Target, the cytochrome cbb3 oxidase maturation protein CcoH from Flavobacteriaceae: MVMVVTMLADKGFDHDMVTTEYYKKELLFQQEIDAEQNAKNLGEIKGMKTTTGWAIEFPESIKETEFKGTVSLYRPSDKQLDFDLPIVLSGKYLLIPDNRLTDGRWDILITGTVDGQPFKYKESIIY

Starting binder, an antibody Fv with heavy and light variable domains: VH: EVQLQQSGPELVKPGASVKVSCKASGYTLNLKESYWVKQNHGESLEWIAYILIEEGISFYNQKFQGKATVTLDKSSSTAFMHLNSLTSEDSAVYYCARGNNDFAFWGQGTLVTVSA VL: QAVVTQESALTTSPGETVTLTCRSSTGAVKDDLYANWVQEKPDHLFSGLIGVNNKRLPGVPARFSGSLTGDKAVLTITGAQTEDEAIYFCALPYFSPWVFGGGTKLTVL

The two are predicted to dock like this:
Amino acid sequence: MVMVVTMLADKGFDHDMVTTEYYKKELLFQQEIDAEQNAKNLGEIKGMKTTTGWAIEFPESIKETEFKGTVSLYRPSDKQLDFDLPIVLSGKYLLIPDNRLTDGRWDILITGTVDGQPFKYKESIIY
Amino acid sequence: EVQLQQSGPELVKPGASVKVSCKASGYTLNLKESYWVKQNHGESLEWIAYILIEEGISFYNQKFQGKATVTLDKSSSTAFMHLNSLTSEDSAVYYCARGNNDFAFWGQGTLVTVSA
Amino acid sequence: QAVVTQESALTTSPGETVTLTCRSSTGAVKDDLYANWVQEKPDHLFSGLIGVNNKRLPGVPARFSGSLTGDKAVLTITGAQTEDEAIYFCALPYFSPWVFGGGTKLTVL
Repeated sequence: MVMVVTMLADKGFDHDMVTTEYYKKELLFQQEIDAEQNAKNLGEIKGMKTTTGWAIEFPESIKETEFKGTVSLYRPSDKQLDFDLPIVLSGKYLLIPDNRLTDGRWDILITGTVDGQPFKYKESIIY
Repeated sequence: EVQLQQSGPELVKPGASVKVSCKASGYTLNLKESYWVKQNHGESLEWIAYILIEEGISFYNQKFQGKATVTLDKSSSTAFMHLNSLTSEDSAVYYCARGNNDFAFWGQGTLVTVSA
Repeated sequence: QAVVTQESALTTSPGETVTLTCRSSTGAVKDDLYANWVQEKPDHLFSGLIGVNNKRLPGVPARFSGSLTGDKAVLTITGAQTEDEAIYFCALPYFSPWVFGGGTKLTVL
């Protein structure tokens, strides 16, 4: 969260256009910070390896009917394996199937809304 | 050689509950999921839920949240589905299935009829 | 809300090759490892045909094969037989939930 703001602050400026562009980027950063804080406020999100894939457990405070989102999986070593899917929670769990995951590092990004409020969760795993 | 045997048909009144069983026999070592599926009047299929057999973790179709509860008795290799607060819209044939990321084996179906 | 689309009906003859398709409303079926094919024969007799990695499931005749063609999952019956007259369902997982297609009724004349 702080890291993203720092990176944007390092860019050079052109007077009037850059001022407008900087404000737009600052607003987007605040929206992302708010989304991450909203996720933390809802409770702990936990992942675990299972016999059939990677299961993500959501806190009970999140109602399935109020959560709309996208799960993005990034494979740093081979971006051709990256994929997204829209999600609908199945009870308090989400399963990423074993056949979609190769051994090694994956970066998981979950974005969307819970009861209309923005939501963002990130996790790096070794599968 | 794997066989899934479901409990017999149910005729019940609105507001009642029903519990359907599904006993697996044969070589089931490589089967990882226990599924429940509803077949509607138009012959369409709806996934209801599944259980990860080893972990006991259950996943539900949002449409059936609060309607269906699935459990597994590992010692008898029997899956159960409980349907509550039945209405005529719940009248259907219900199937269990088992597989490993697939629907390899199916039970014979259990007819549930909800009639006033 | 994801929708899985299949042909409603197809007609073939014994010995012919027939293909059934399965399409996701969310975009291309990117990994044919996901598609599942299920056969319903008369009297509600269900059996699995094709699973993960387009693997033919136990007891399934070799004439059944699964593949990915373009944006779709495909079930191919090479040399259809009269006993293959059935309804064929495709199921796609969307992480946790599974969604079935409407089924393709195959008639073998």

The site is a patch of target strands bearing T50, L85, Y93, L95 and P97, bordered by loop residues T51, T52 and S90 and helical residues E64 and N99. At the start, heavy CDR-H2 covers target T50 to T52 and Y93. Light CDR-L3 meets target L85, L95 and P97, and light CDR-L1 reaches target N99. Residues are numbered sequentially along each chain, not by an antibody scheme.

All structures and shifts in binding described here are computed, not measured. Each step alters the best design so far, called the reference.

## Step 1: light F95L

Light F95, in CDR-L3, rests against target L85 and P97. When F95L is introduced into the starting design, predicted binding improves, and the variant becomes the reference.

The leucine keeps the contact with target L85 and trades target P97 for L94. A flexible aliphatic side chain probably fits between these target leucines better than a rigid ring does.

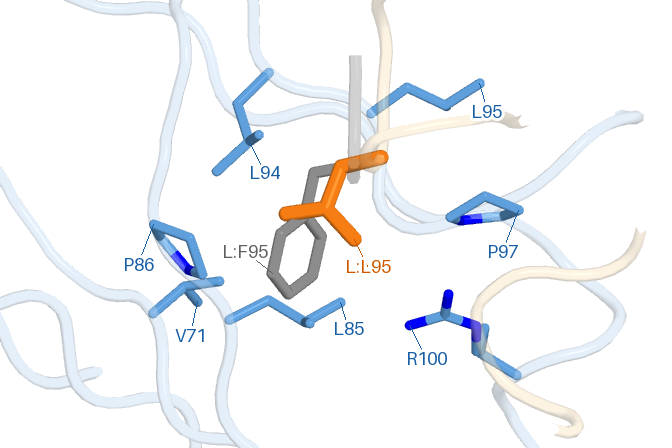
Light F95L near target L85, L94 and P97, with the old side chain in gray, the new one in orange and target residues in blue. These views use one predicted model apiece and draw its polar contacts as dashes; the text goes by what most predictions agree on, which may be fewer bonds.

## Step 2: light S96M

Light S96 lies against target L95, and in the starting design it hydrogen bonds to that residue's backbone. S96M is predicted to impair binding severely, so serine stays.

The variant cannot be placed reliably on the target. Methionine is much longer and has no hydroxyl, so it may crowd the strand while giving up the hydrogen bond.

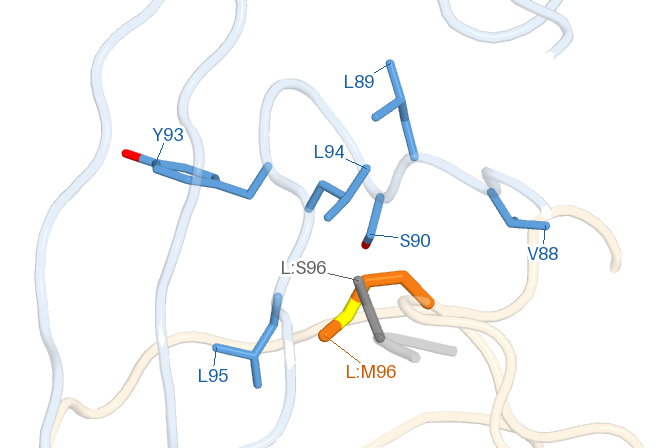
Light S96M beside target S90, Y93, L94 and L95.

## Step 3: light P97W

Light P97, also in CDR-L3, touches V88 in a target loop. With P97W, the modelled association deteriorates, and the change is dropped.

Tryptophan still touches target V88 and adds a hydrogen bond to its backbone, while light D32 gains a salt bridge to target R100. However, heavy Y60 and Q62 lose their hydrogen bonds to the backbone of target S90 and L89, respectively. The bulky ring may shift the binder along this loop, costing more than it gains.

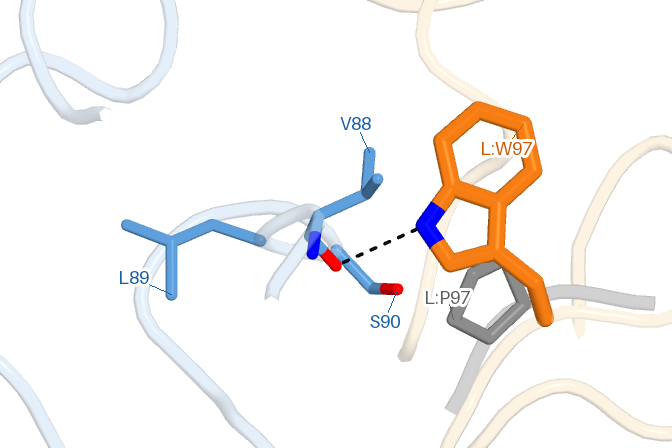
Light P97W beside target V88, L89 and S90.

## Step 4: light L95Y

Light L95, introduced in step 1, sits against target L85 and L94. The computed effect of L95Y is a large drop in target engagement, and leucine is retained.

No dependable bound structure emerges. Because phenylalanine is accommodated here in the starting design, the ring alone is an unlikely cause. The added hydroxyl may be hard to fit or bury among nonpolar side chains.

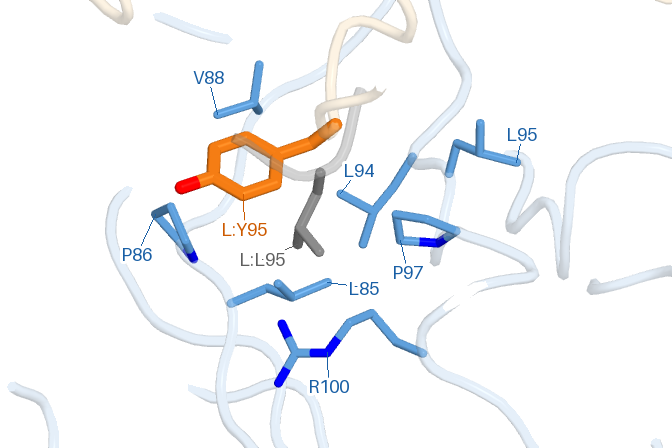
Light L95Y among target L85, V88, L94 and P97.

## Step 5: light L95V

This change shortens the same light leucine that contacts target L85 and L94. Next to the reference, the L95V variant is predicted to bind far worse, and it is set aside.

Its position on the target is uncertain. Valine is nonpolar but branches close to the backbone and probably falls short of the target leucines. Together, the variants at this position suggest that reach and shape matter as well as hydrophobicity.

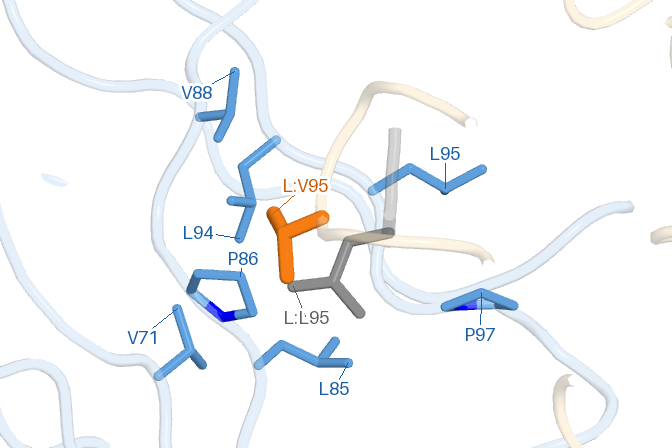
Light L95V among target V71, L85, L94 and P97.

## Step 6: light S96D

Aspartate replaces light S96, the small polar residue next to target L95. With S96D present, the binder's hold is expected to loosen sharply, so the reference stands.

The prediction settles on no clear binding arrangement. Aspartate would bring a charge close to the target strand and cannot donate a hydrogen bond as serine does. As with methionine, the result suggests a tight space suited to a small hydroxyl side chain.

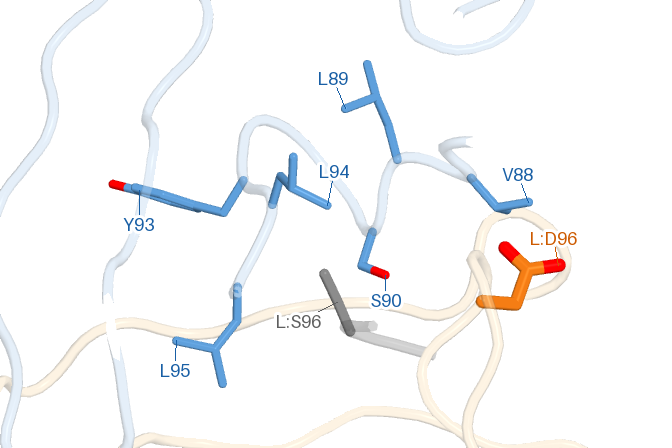
Light S96D, laid onto the reference pose, near target S90, Y93 and L95.

## Step 7: heavy E55D and light D32A

Heavy E55, in CDR-H2, contacts target T50 and T51 and hydrogen bonds to the side chain and backbone of the latter. Light D32, in CDR-L1, only grazes target L85 and R100. When E55D and D32A are introduced together, predicted binding improves, and both are carried forward.

Heavy D55 preserves the glutamate's contacts with a shorter side chain. Light A32 has no consistent contact, but its neighbor light D31 gains a salt bridge to target R100. The shorter heavy-chain acid may be easier to hold in place, and removing light D32 may free the arginine to pair with light D31. Neither change is tested alone, so neither can take the credit.

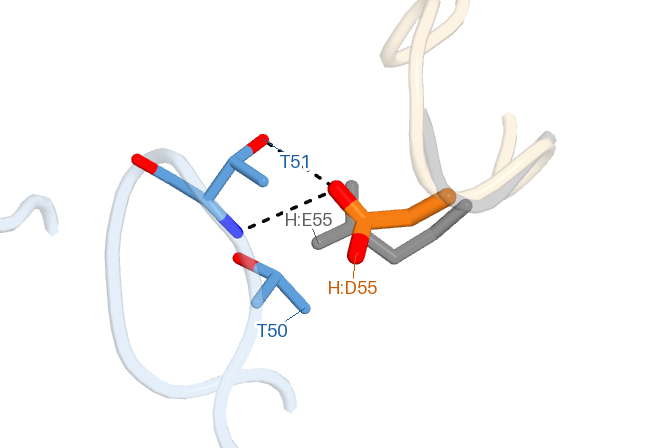
Heavy E55D beside target T50 and T51.

## Step 8: heavy E54S

Heavy E54, in CDR-H2, leans on target T51. The prediction for E54S is a major impairment of binding, and glutamate is kept.

The variant yields no trustworthy complex. Serine may be too short to reach the target loop, but this modest contact does not explain so large a loss.

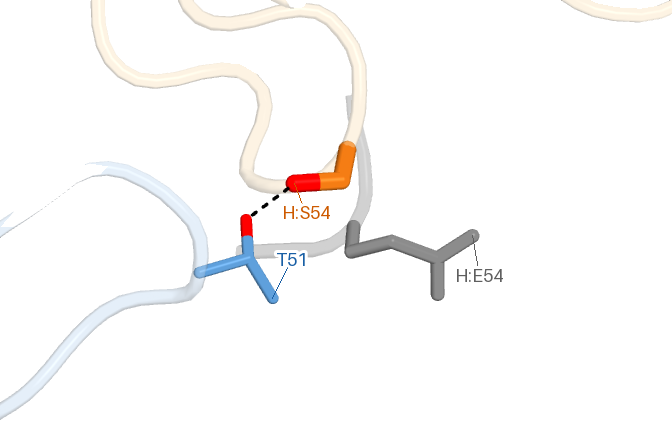
Heavy E54S beside target T51.

## Step 9: light Y34K

Light Y34, in CDR-L1, lies across target N99 and R100. With Y34K, the modelled association deteriorates greatly, and tyrosine remains.

New contacts cannot be assigned with confidence. Lysine removes a broad aromatic surface and would put a positive charge near target R100, and either effect could destabilize this edge of the interface.

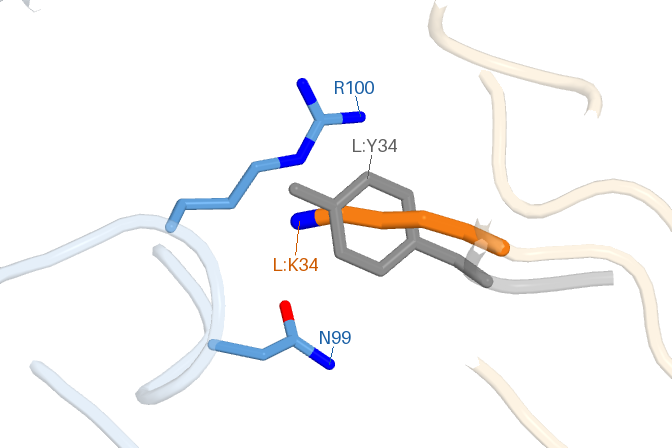
Light Y34K, superimposed on the reference pose, near target N99 and R100.

## Step 10: heavy I57K

Heavy I57, in CDR-H2, nestles against target M48 and Y93. The effect of I57K is a steep reduction in computed engagement, so the change is discarded.

The binder has no well-defined placement. The methionine and tyrosine ring form a largely nonpolar surface, which probably cannot compensate a lysine for losing its surrounding water.

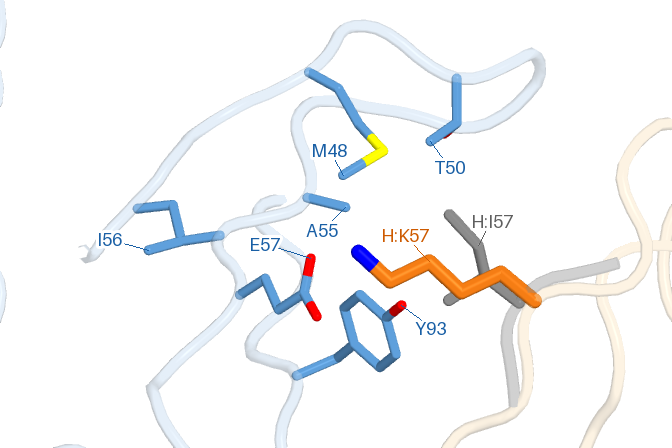
Heavy I57K, laid onto the reference pose, near target M48, T50, A55 and Y93.

## Step 11: heavy N101H

Heavy N101, in CDR-H3, makes only marginal contact with target N99. Compared with the reference, the N101H variant is predicted to bind better, and it becomes the new reference.

Histidine fits against target T52, P97 and N99 and hydrogen bonds to target D98. Its ring appears to fill underused space, offering both a flat surface and polar nitrogens to a partly polar patch.

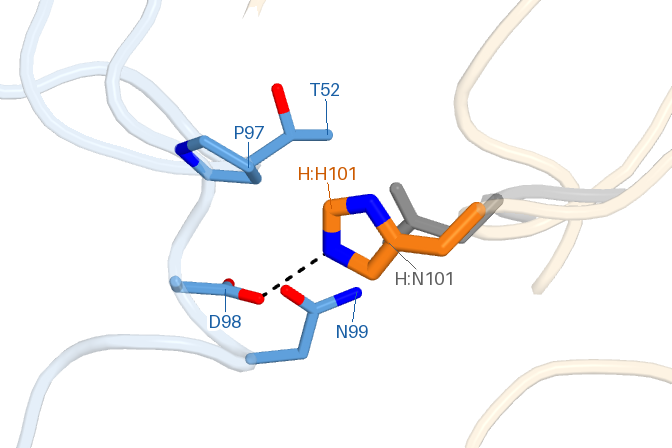
Heavy N101H among target T52, P97, D98 and N99.

## Step 12: heavy I57M

Methionine replaces heavy I57 at its contact with target M48 and Y93. With I57M in place, the binder's hold is expected to loosen, and isoleucine stays.

Methionine keeps both partners and also reaches target T50 and A55, but heavy F59 loses contact with target L94. A nonpolar replacement is less damaging than lysine, yet the longer, more flexible chain may disturb neighboring packing. Touching more residues does not guarantee a better fit.

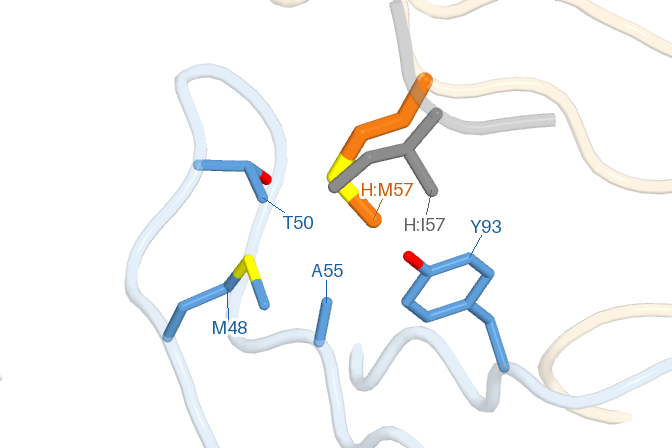
Heavy I57M among target M48, T50, A55 and Y93.

## Step 13: heavy H101T and light L95V

Heavy H101 engages target T52 and P97 to N99, while light L95 contacts target L85 and L94. When H101T and L95V enter the reference together, predicted binding is greatly weakened, and neither is kept.

No reliable bound arrangement is found. Light L95V alone causes a large loss in step 5 and could account for this one. Threonine may also forfeit the histidine's contacts, but its effect cannot be separated.

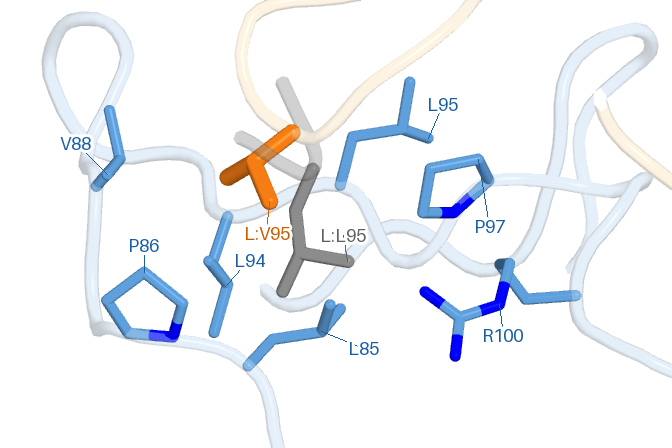
Light L95V near target L85, V88, L94 and P97.

## Step 14: heavy Y50F

Heavy Y50, in CDR-H2, just brushes target L95. Y50F leaves predicted binding about the same, so the reference keeps tyrosine.

Phenylalanine makes fuller contact with target L95, and light P97 gains a contact with target S90. The hydroxyl seems dispensable, but the added packing brings no clear benefit.

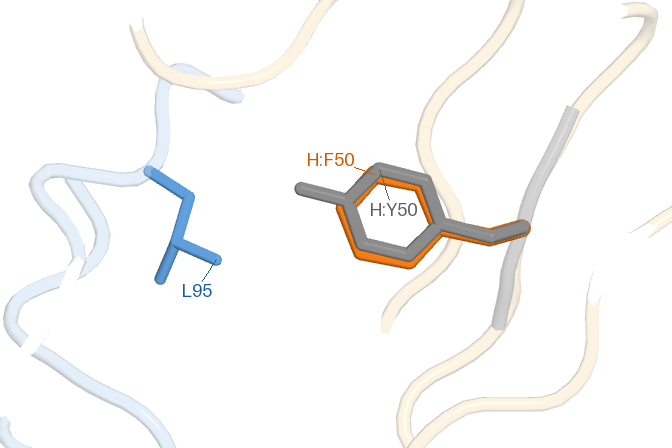
Heavy Y50F beside target L95.

## The resulting design

The best design carries heavy E55D and N101H with light D32A and F95L. It is predicted to bind far better than the start, and its interface is modelled with confidence.

Final sequence: VH: EVQLQQSGPELVKPGASVKVSCKASGYTLNLKESYWVKQNHGESLEWIAYILIEDGISFYNQKFQGKATVTLDKSSSTAFMHLNSLTSEDSAVYYCARGNHDFAFWGQGTLVTVSA VL: QAVVTQESALTTSPGETVTLTCRSSTGAVKDALYANWVQEKPDHLFSGLIGVNNKRLPGVPARFSGSLTGDKAVLTITGAQTEDEAIYFCALPYLSPWVFGGGTKLTVL

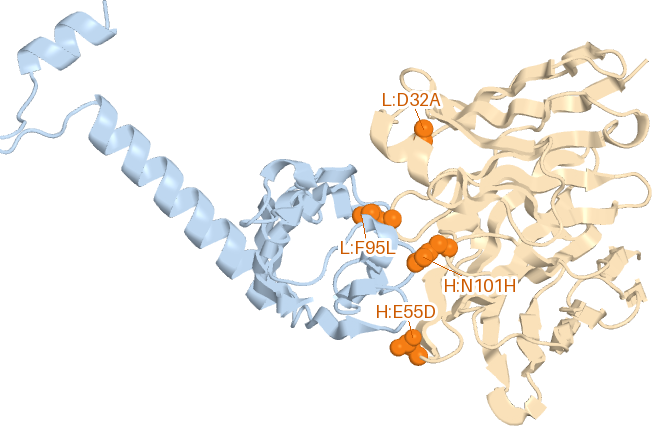
The whole final complex, with the target in pale blue, the binder in pale orange and side chains that differ from the start as orange spheres.

## What the target wants from a binder

On the target strands, the predictions favor closely fitted nonpolar side chains: leucine at light 95 against target L85 and L94, and isoleucine at heavy 57 against target M48 and Y93. Heavy F59, which is not varied, covers target S90 and Y93 to L95. Light 96 is best left a small serine that hydrogen bonds to target S90 and the backbone of target L95.

Around this core, they favor glutamate at heavy 54 and an acid at heavy 55 by target T51, histidine at heavy 101 by target D98, and tyrosine at light 34 over target N99 and R100. Aspartate at heavy 55 and alanine at light 32 are supported only as a pair, which comes with a salt bridge from light D31 to target R100.

The predictions disfavor lysine at heavy 57 or light 34, methionine at heavy 57, serine at heavy 54, valine or tyrosine at light 95, and long or charged residues at light 96. They also prefer proline to tryptophan at light 97, where added bulk appears to cost the hydrogen bonds from heavy Y60 and Q62 to the target loop.